Mutating a nanobody against SsrA-binding protein

The target is SsrA-binding protein from Campylobacterota: MSINLIAKNKKAYHNYEILEKFEAGIVLQGAEVKALRAKRANLNDAYCRFIKGELHLINAHIAHLDTTNTNYSRDTRSPRKLLLHKKELNKLHDAIEKEGFTIVPLSLYFNARNLAKVSIAIGRGKQLHDKRETLKKRTQEREAQQAMKNYNR

The starting nanobody, numbered sequentially like the target, is: QVQLVESGGGLVQAGDSLRLSCAASGRSSSSKAMGWFRQALGKEREFVAVIFLKTDRTYYTDSVKGRFTISRDNAKNTVYLQMNSLKPEDTAVYYCARLANTRSLSGGSRDEDDYWGQGTQVTVSS

This is the structural model for those sequences.
Amino acid sequence: MSINLIAKNKKAYHNYEILEKFEAGIVLQGAEVKALRAKRANLNDAYCRFIKGELHLINAHIAHLDTTNTNYSRDTRSPRKLLLHKKELNKLHDAIEKEGFTIVPLSLYFNARNLAKVSIAIGRGKQLHDKRETLKKRTQEREAQQAMKNYNR
Amino acid sequence: QVQLVESGGGLVQAGDSLRLSCAASGRSSSSKAMGWFRQALGKEREFVAVIFLKTDRTYYTDSVKGRFTISRDNAKNTVYLQMNSLKPEDTAVYYCARLANTRSLSGGSRDEDDYWGQGTQVTVSS
Repeated sequence: MSINLIAKNKKAYHNYEILEKFEAGIVLQGAEVKALRAKRANLNDAYCRFIKGELHLINAHIAHLDTTNTNYSRDTRSPRKLLLHKKELNKLHDAIEKEGFTIVPLSLYFNARNLAKVSIAIGRGKQLHDKRETLKKRTQEREAQQAMKNYNR
Repeated sequence: QVQLVESGGGLVQAGDSLRLSCAASGRSSSSKAMGWFRQALGKEREFVAVIFLKTDRTYYTDSVKGRFTISRDNAKNTVYLQMNSLKPEDTAVYYCARLANTRSLSGGSRDEDDYWGQGTQVTVSS
């Protein structure tokens, strides 16, 4: 498993109930591997989606370390293909498309064999302990804002 | 209308096994999953296990993974929870539920479109 942590999605455990974790490979360009060695990556706004049947890590930031490299064609937040066994991909696809879950990236690391990996999870948003309480709070906030507008006419 | 009736609870010793059953009657076209929840005295209801009706895939809360197994018998419209290696911390009222979505899996939450059984007590003595 992980030996050398590169980046951690600090918000994941606050925002999601984690139901099952997976280790995925990640397809990188050579310049991106160098950036990961320097720990120049950020997962805080990242998420996973299927694109043309393949799972991708979206909106993860991997820096450009070589400012003279004009041949680097891919944006620092470009989608990156994730590599998993077929059974795992089928389960993740069902989780998103049929079961209503989200796939959340947790961490990016080099494993014991020095390969770049992403820990991802099937998760459910921790939207609130009491949905009714949240709707009530939002309603009260709207009503307060409307009352202030009425006073300022 | 959906009715859910749980059975199989009881008093057991730590390390024992129990199998809970939940018989469902009636039909809800909005149901996506059936699951088990539990509520210990003085605590909020928590998710235990779920099985999705279209995929037969199962998910568990961390504290029961490897010990509990959810399954179903579609012909009998029944869902089961096999509980092995029981611990005193598993003591609770166990509720069967028929879920319209995944919102109830986030502890404490209750969706108005879900159907719930009356519950069955499981007590695990040390």

All structures and outcomes here are computed predictions, not laboratory measurements.

T102V+R103Q, in the nanobody's CDR3, ranks far below the starting design. Thr102 originally rests against target Phe101 and hydrogen bonds to target Arg124, which Arg103 only grazes. Valine lacks the hydroxyl for a side-chain hydrogen bond, but the mutant cannot be placed reliably, so the cause is uncertain.

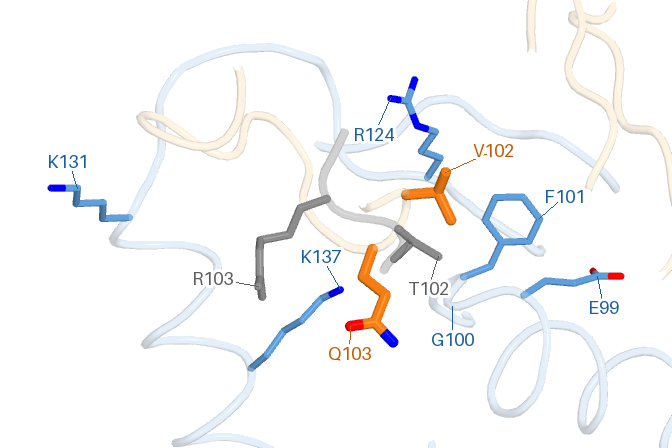
T102V+R103Q near target Phe101 and Arg124, with old side chains gray, new ones orange and target residues blue. Throughout, dashed lines are the polar contacts of just the one model drawn; the discussion ignores those that don't recur across predictions.

S106L+G108N, also in CDR3, is predicted to be strongly deleterious. Ser106 hydrogen bonds to the backbone of target Gly125, while Gly108 has no lasting contact. No dependable pose emerges, perhaps because a hydroxyl is lost or the loop stiffens.

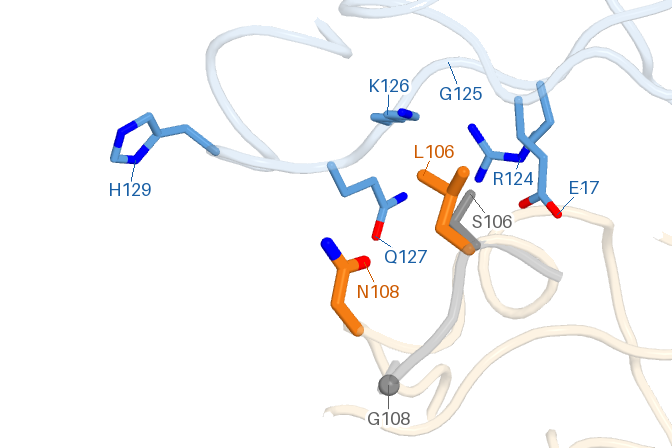
S106L+G108N near target Glu17 and Gly125.

F52M+S104G is expected to enhance affinity and becomes the running best. In CDR2, flexible Met52 lies against target Glu99 and Phe101, as the phenylalanine did. In CDR3, Gly104 makes a backbone hydrogen bond to target Glu17, where serine had no steady partner, although Leu105 leaves target Phe101. Glycine may let the loop turn toward Glu17, but either mutation could supply the gain.

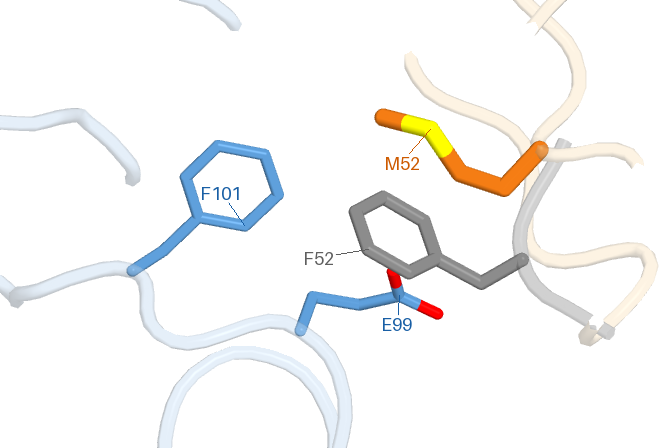
F52M beside target Glu99 and Phe101.

G104Y+S106Y is predicted to be neutral and is not kept. Tyr104 gives up the bond to target Glu17 and merely brushes the region around target Lys126, while Tyr106 loses serine's faint contacts. The nanobody shifts, bringing framework Phe37 against target Glu17 but releasing target Lys21, so gains may offset losses.

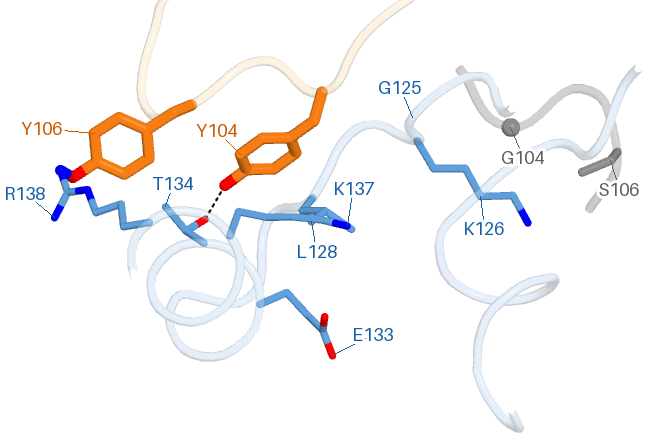
G104Y+S106Y near target Gly125, Lys126 and Leu128, with the old binder overlaid on the new pose.

R57Y+R103Q is expected to be a much weaker binder than the running best. Arg57 in CDR2 forms a salt bridge with Asp94 on a target helix, and Arg103 leans on target Arg124. Both positive charges go, but without a reliable pose neither change can be singled out.

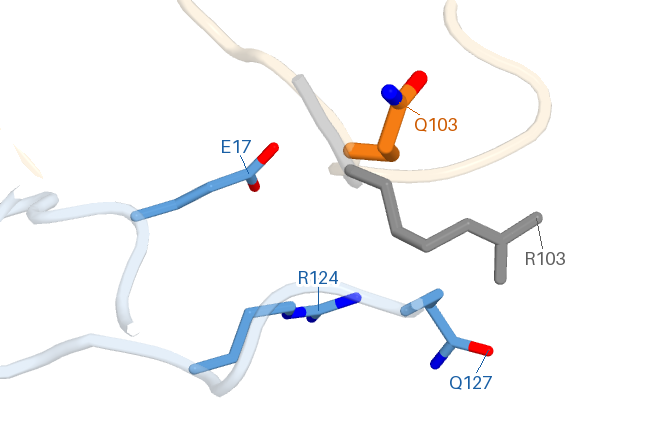
R103Q overlaid on the earlier pose, near target Glu17, Arg124 and Gln127.

Y59G+L105A ranks far lower. Tyr59 in CDR2 lies among target Leu19, Lys91, Ala95, Glu99, Phe101 and Ile122, a largely nonpolar patch where helix meets strands, and Leu105 also covers target Leu19. The mutant has no trustworthy placement, plausibly because the shortened residues leave this patch bare.

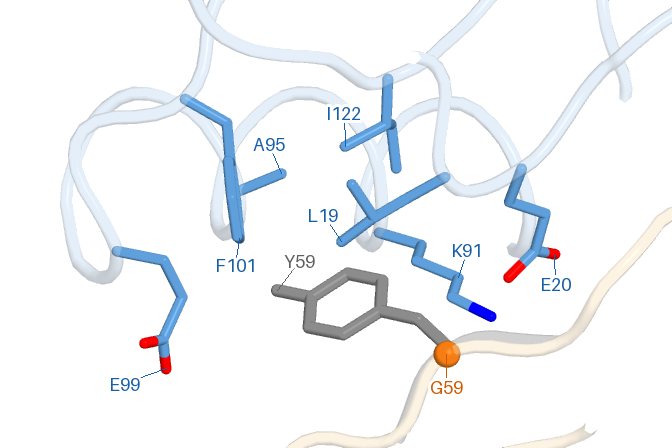
Y59G overlaid on the earlier pose, among target Leu19, Ala95, Phe101 and Ile122.

Y59R+L105D is predicted to bind much more weakly, again with no settled pose. Both nonpolar contacts are now replaced by charged groups, which would probably be costly to strip of water against target Leu19 and its neighbors.

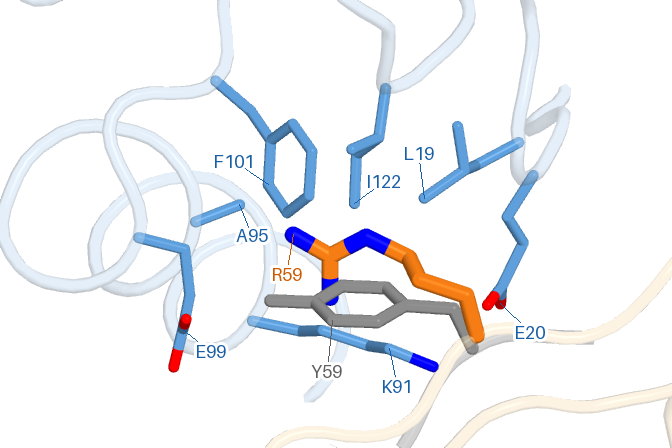
Y59R overlaid on the earlier pose, near target Leu19, Lys91 and Glu99.

R103D+S106H ranks level with the running best, which stays. Asp103 trades arginine's contact with target Arg124 for glancing ones with target Gly100 and Gly125, and His106 finds no steady partner. In the shifted pose, Arg57 gains a salt bridge to target Glu99, possibly compensating for lost contacts with target Lys21.

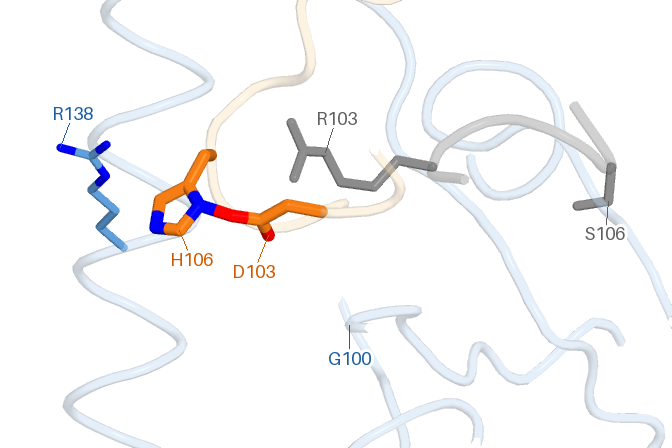
R103D+S106H near target Gly100 and Arg138, with the old binder overlaid on the new pose.

T55R+T102Y is expected to reduce affinity. Thr55 in CDR2 hydrogen bonds to target Glu99, and Thr102 to target Arg124. After the pose moves, Arg55 lies against target Lys98 and Tyr102 has no stable contact. A new salt bridge from Asp114 to target Arg124 apparently cannot cover these losses and CDR3's release of target Glu17 and Leu19.

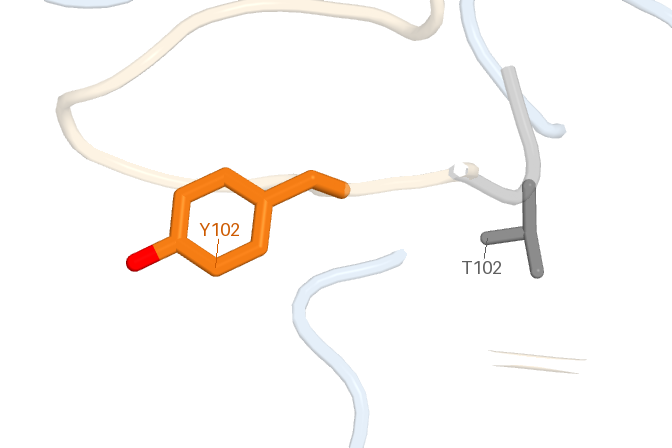
T102Y, with the old binder overlaid on the new pose and no target residue close enough to draw.

R103L+L105Y leaves predicted affinity about unchanged and is set aside. Leu103 exchanges contact with target Arg124 for a main-chain hydrogen bond to target Gly125, while Tyr105 leaves target Leu19 and just reaches target Tyr16. The repositioned nanobody loses the hydrogen bonds of Thr102 and Gly104, but Phe37 and Leu99 meet target Glu17 and Arg124, which may restore the balance.

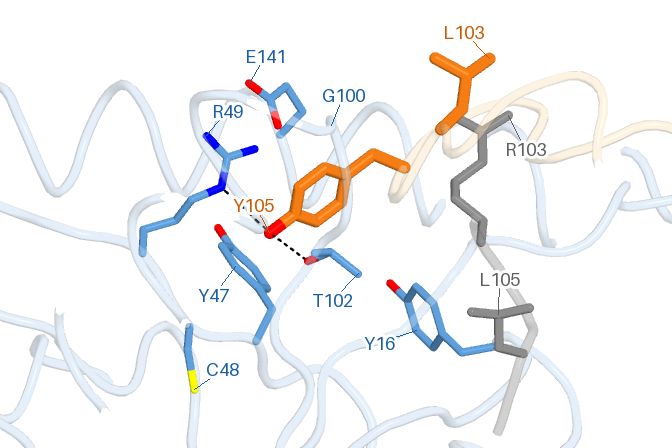
R103L+L105Y near target Tyr16 and Gly100, with the old binder overlaid on the new pose.

T102L+R103G is predicted to be highly deleterious. Leu102 settles against target Phe101 instead of bonding to target Arg124, and Gly103 also loses hold of that arginine. The pose shifts and Tyr59 parts from target Glu99, so the new nonpolar contact seems too little compensation.

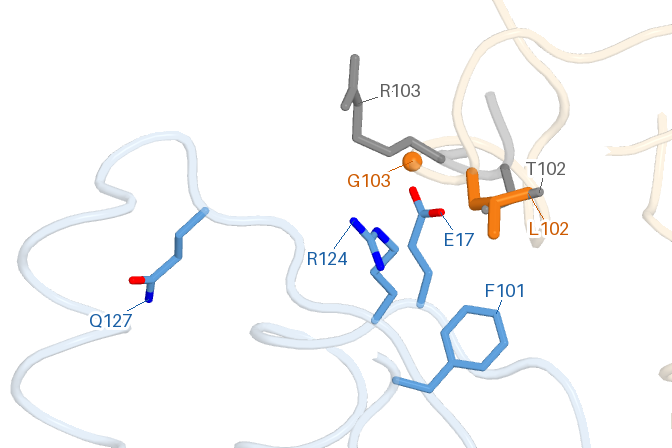
T102L+R103G near target Phe101 and Arg124.

R57H+Y59F ranks far lower and yields no reliable pose. Histidine is unlikely to preserve the salt bridge to target Asp94. Phenylalanine keeps the ring for the nonpolar patch but lacks the hydroxyl, which may matter, since Tyr59 hydrogen bonds to target Glu99 in the starting design.

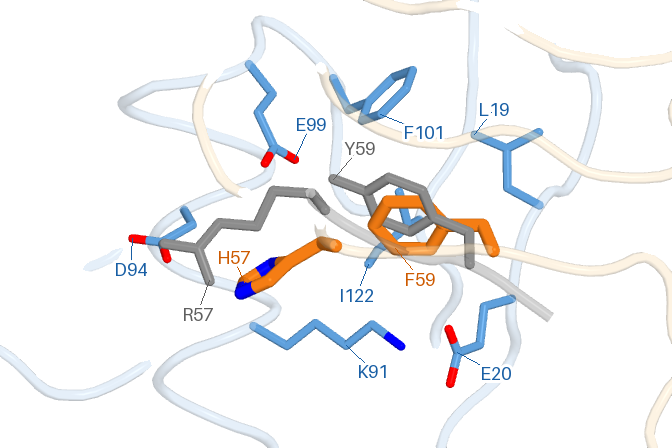
R57H+Y59F near target Lys91, Asp94 and Glu99.

With R57S+Y59H, the nanobody is expected to bind far more weakly, and its placement is unresolved. Serine cannot form the salt bridge to target Asp94, and histidine offers the patch around target Leu19 a smaller, more polar ring. The shared loss of Tyr59 in several poor designs suggests that this residue is hard to replace.

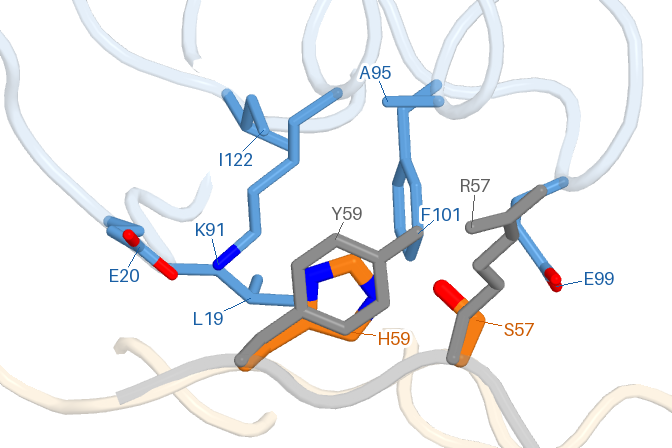
R57S+Y59H overlaid on the earlier pose, near target Leu19, Glu99 and Phe101.

R57Q+T102I is expected to reduce affinity sharply. It removes the charge that pairs with target Asp94 and the hydroxyl facing target Arg124, and no credible pose remains. Isoleucine, like valine, keeps threonine's branching, hinting that shape alone is insufficient at position 102.

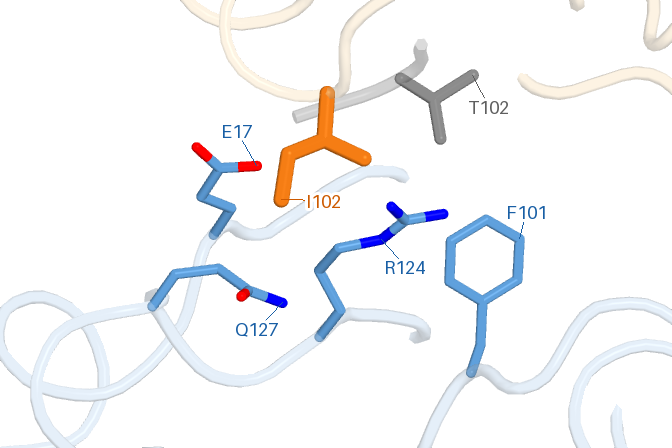
T102I overlaid on the earlier pose, near target Phe101 and Arg124.

T102Y+S106A ranks far below the running best. Tyr102 spreads over target Glu99, Phe101 and Arg124 but lacks threonine's hydrogen bond, and Ala106 loses light contact with target Glu17 and Ile18. The bulky ring may displace the loop, as Gly104 also loses its bond to target Glu17.

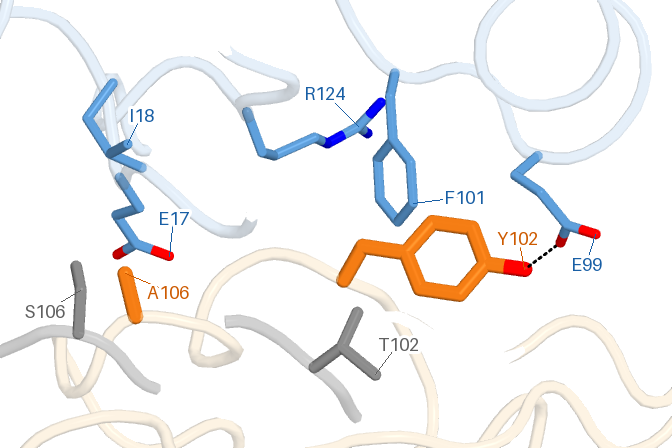
T102Y+S106A near target Glu17, Phe101 and Arg124.

R57S+G104R is expected to be a stronger binder and becomes the running best. The local contacts do not explain this: Ser57 gives up the salt bridge to target Asp94 and only skims target Glu99, while Arg104 exchanges the bond to target Glu17 for slight contact with target Gly125 and Lys126. The gain may come from a shifted pose, in which Phe37 meets target Glu17, and target Arg124 loses its bond to Thr102 but gains packing from Leu99 and a salt bridge from Asp114. Arg57 is thus dispensable in this combination.

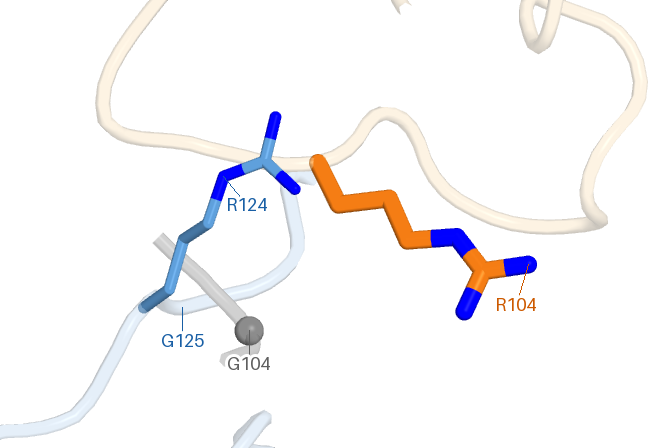
G104R near target Arg124 and Gly125, with the old binder overlaid on the new pose.

R103G+E112S, both in CDR3, is predicted to be beneficial and is kept. Arg103 hydrogen bonds to the backbone of target Lys126 but sits near the like charge of target Lys137. After another shift, Gly103 bonds through its backbone to target Arg124. Relief of repulsion may help, though E112S could contribute even without steady target contact before or after. R103G fared badly alongside T102L, so its partner mutation or background appears to matter.

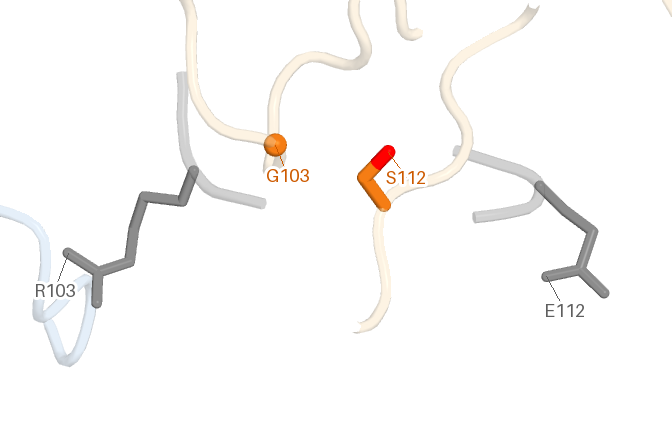
R103G+E112S, with the old binder overlaid on the new pose and no target residue close enough to draw.

The best design overall carries F52M+R57S+R103G+S104R+E112S relative to the start, ranks far higher than it, and has a confidently predicted interface: QVQLVESGGGLVQAGDSLRLSCAASGRSSSSKAMGWFRQALGKEREFVAVIMLKTDSTYYTDSVKGRFTISRDNAKNTVYLQMNSLKPEDTAVYYCARLANTGRLSGGSRDSDDYWGQGTQVTVSS

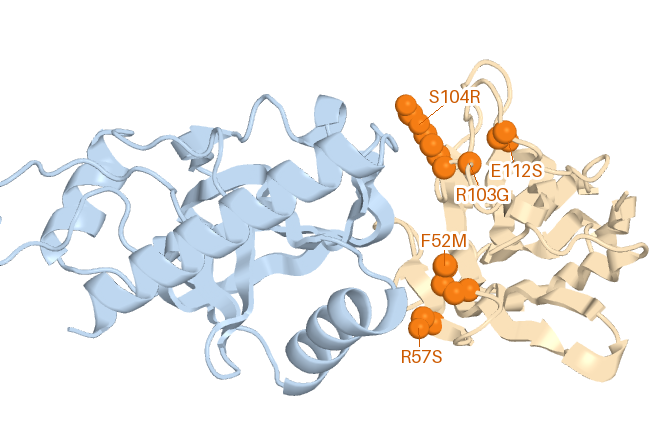
The final complex, with the target pale blue, the binder pale orange and side chains that differ from the start as orange spheres.

Against this target, the predictions favor nonpolar cover for the patch formed by target Leu19, Ala95, Phe101 and Ile122. Binder Tyr59 is central, supported by Phe47, Met52 and Leu105. Small hydroxyl side chains suit the acidic rim, with Thr55 and Ser57 bonding to target Glu99 and Ser106 to target Glu17, while Lys65 pairs with target Glu20. The backbones of binder Thr58, Tyr60, Gly103 and Leu105 add hydrogen bonds to target Lys91, Glu20, Arg124 and Glu17, respectively.

The predictions disfavor replacing Tyr59, even with another aromatic residue, and putting nonpolar or bulky residues in place of Thr102, although its hydrogen bond is not retained in the best design. Positive charge in CDR3 deserves caution near the target's lysines, yet Arg104 is tolerated beside target Lys126. Because the mutations all come in pairs, these preferences for single positions remain inferences.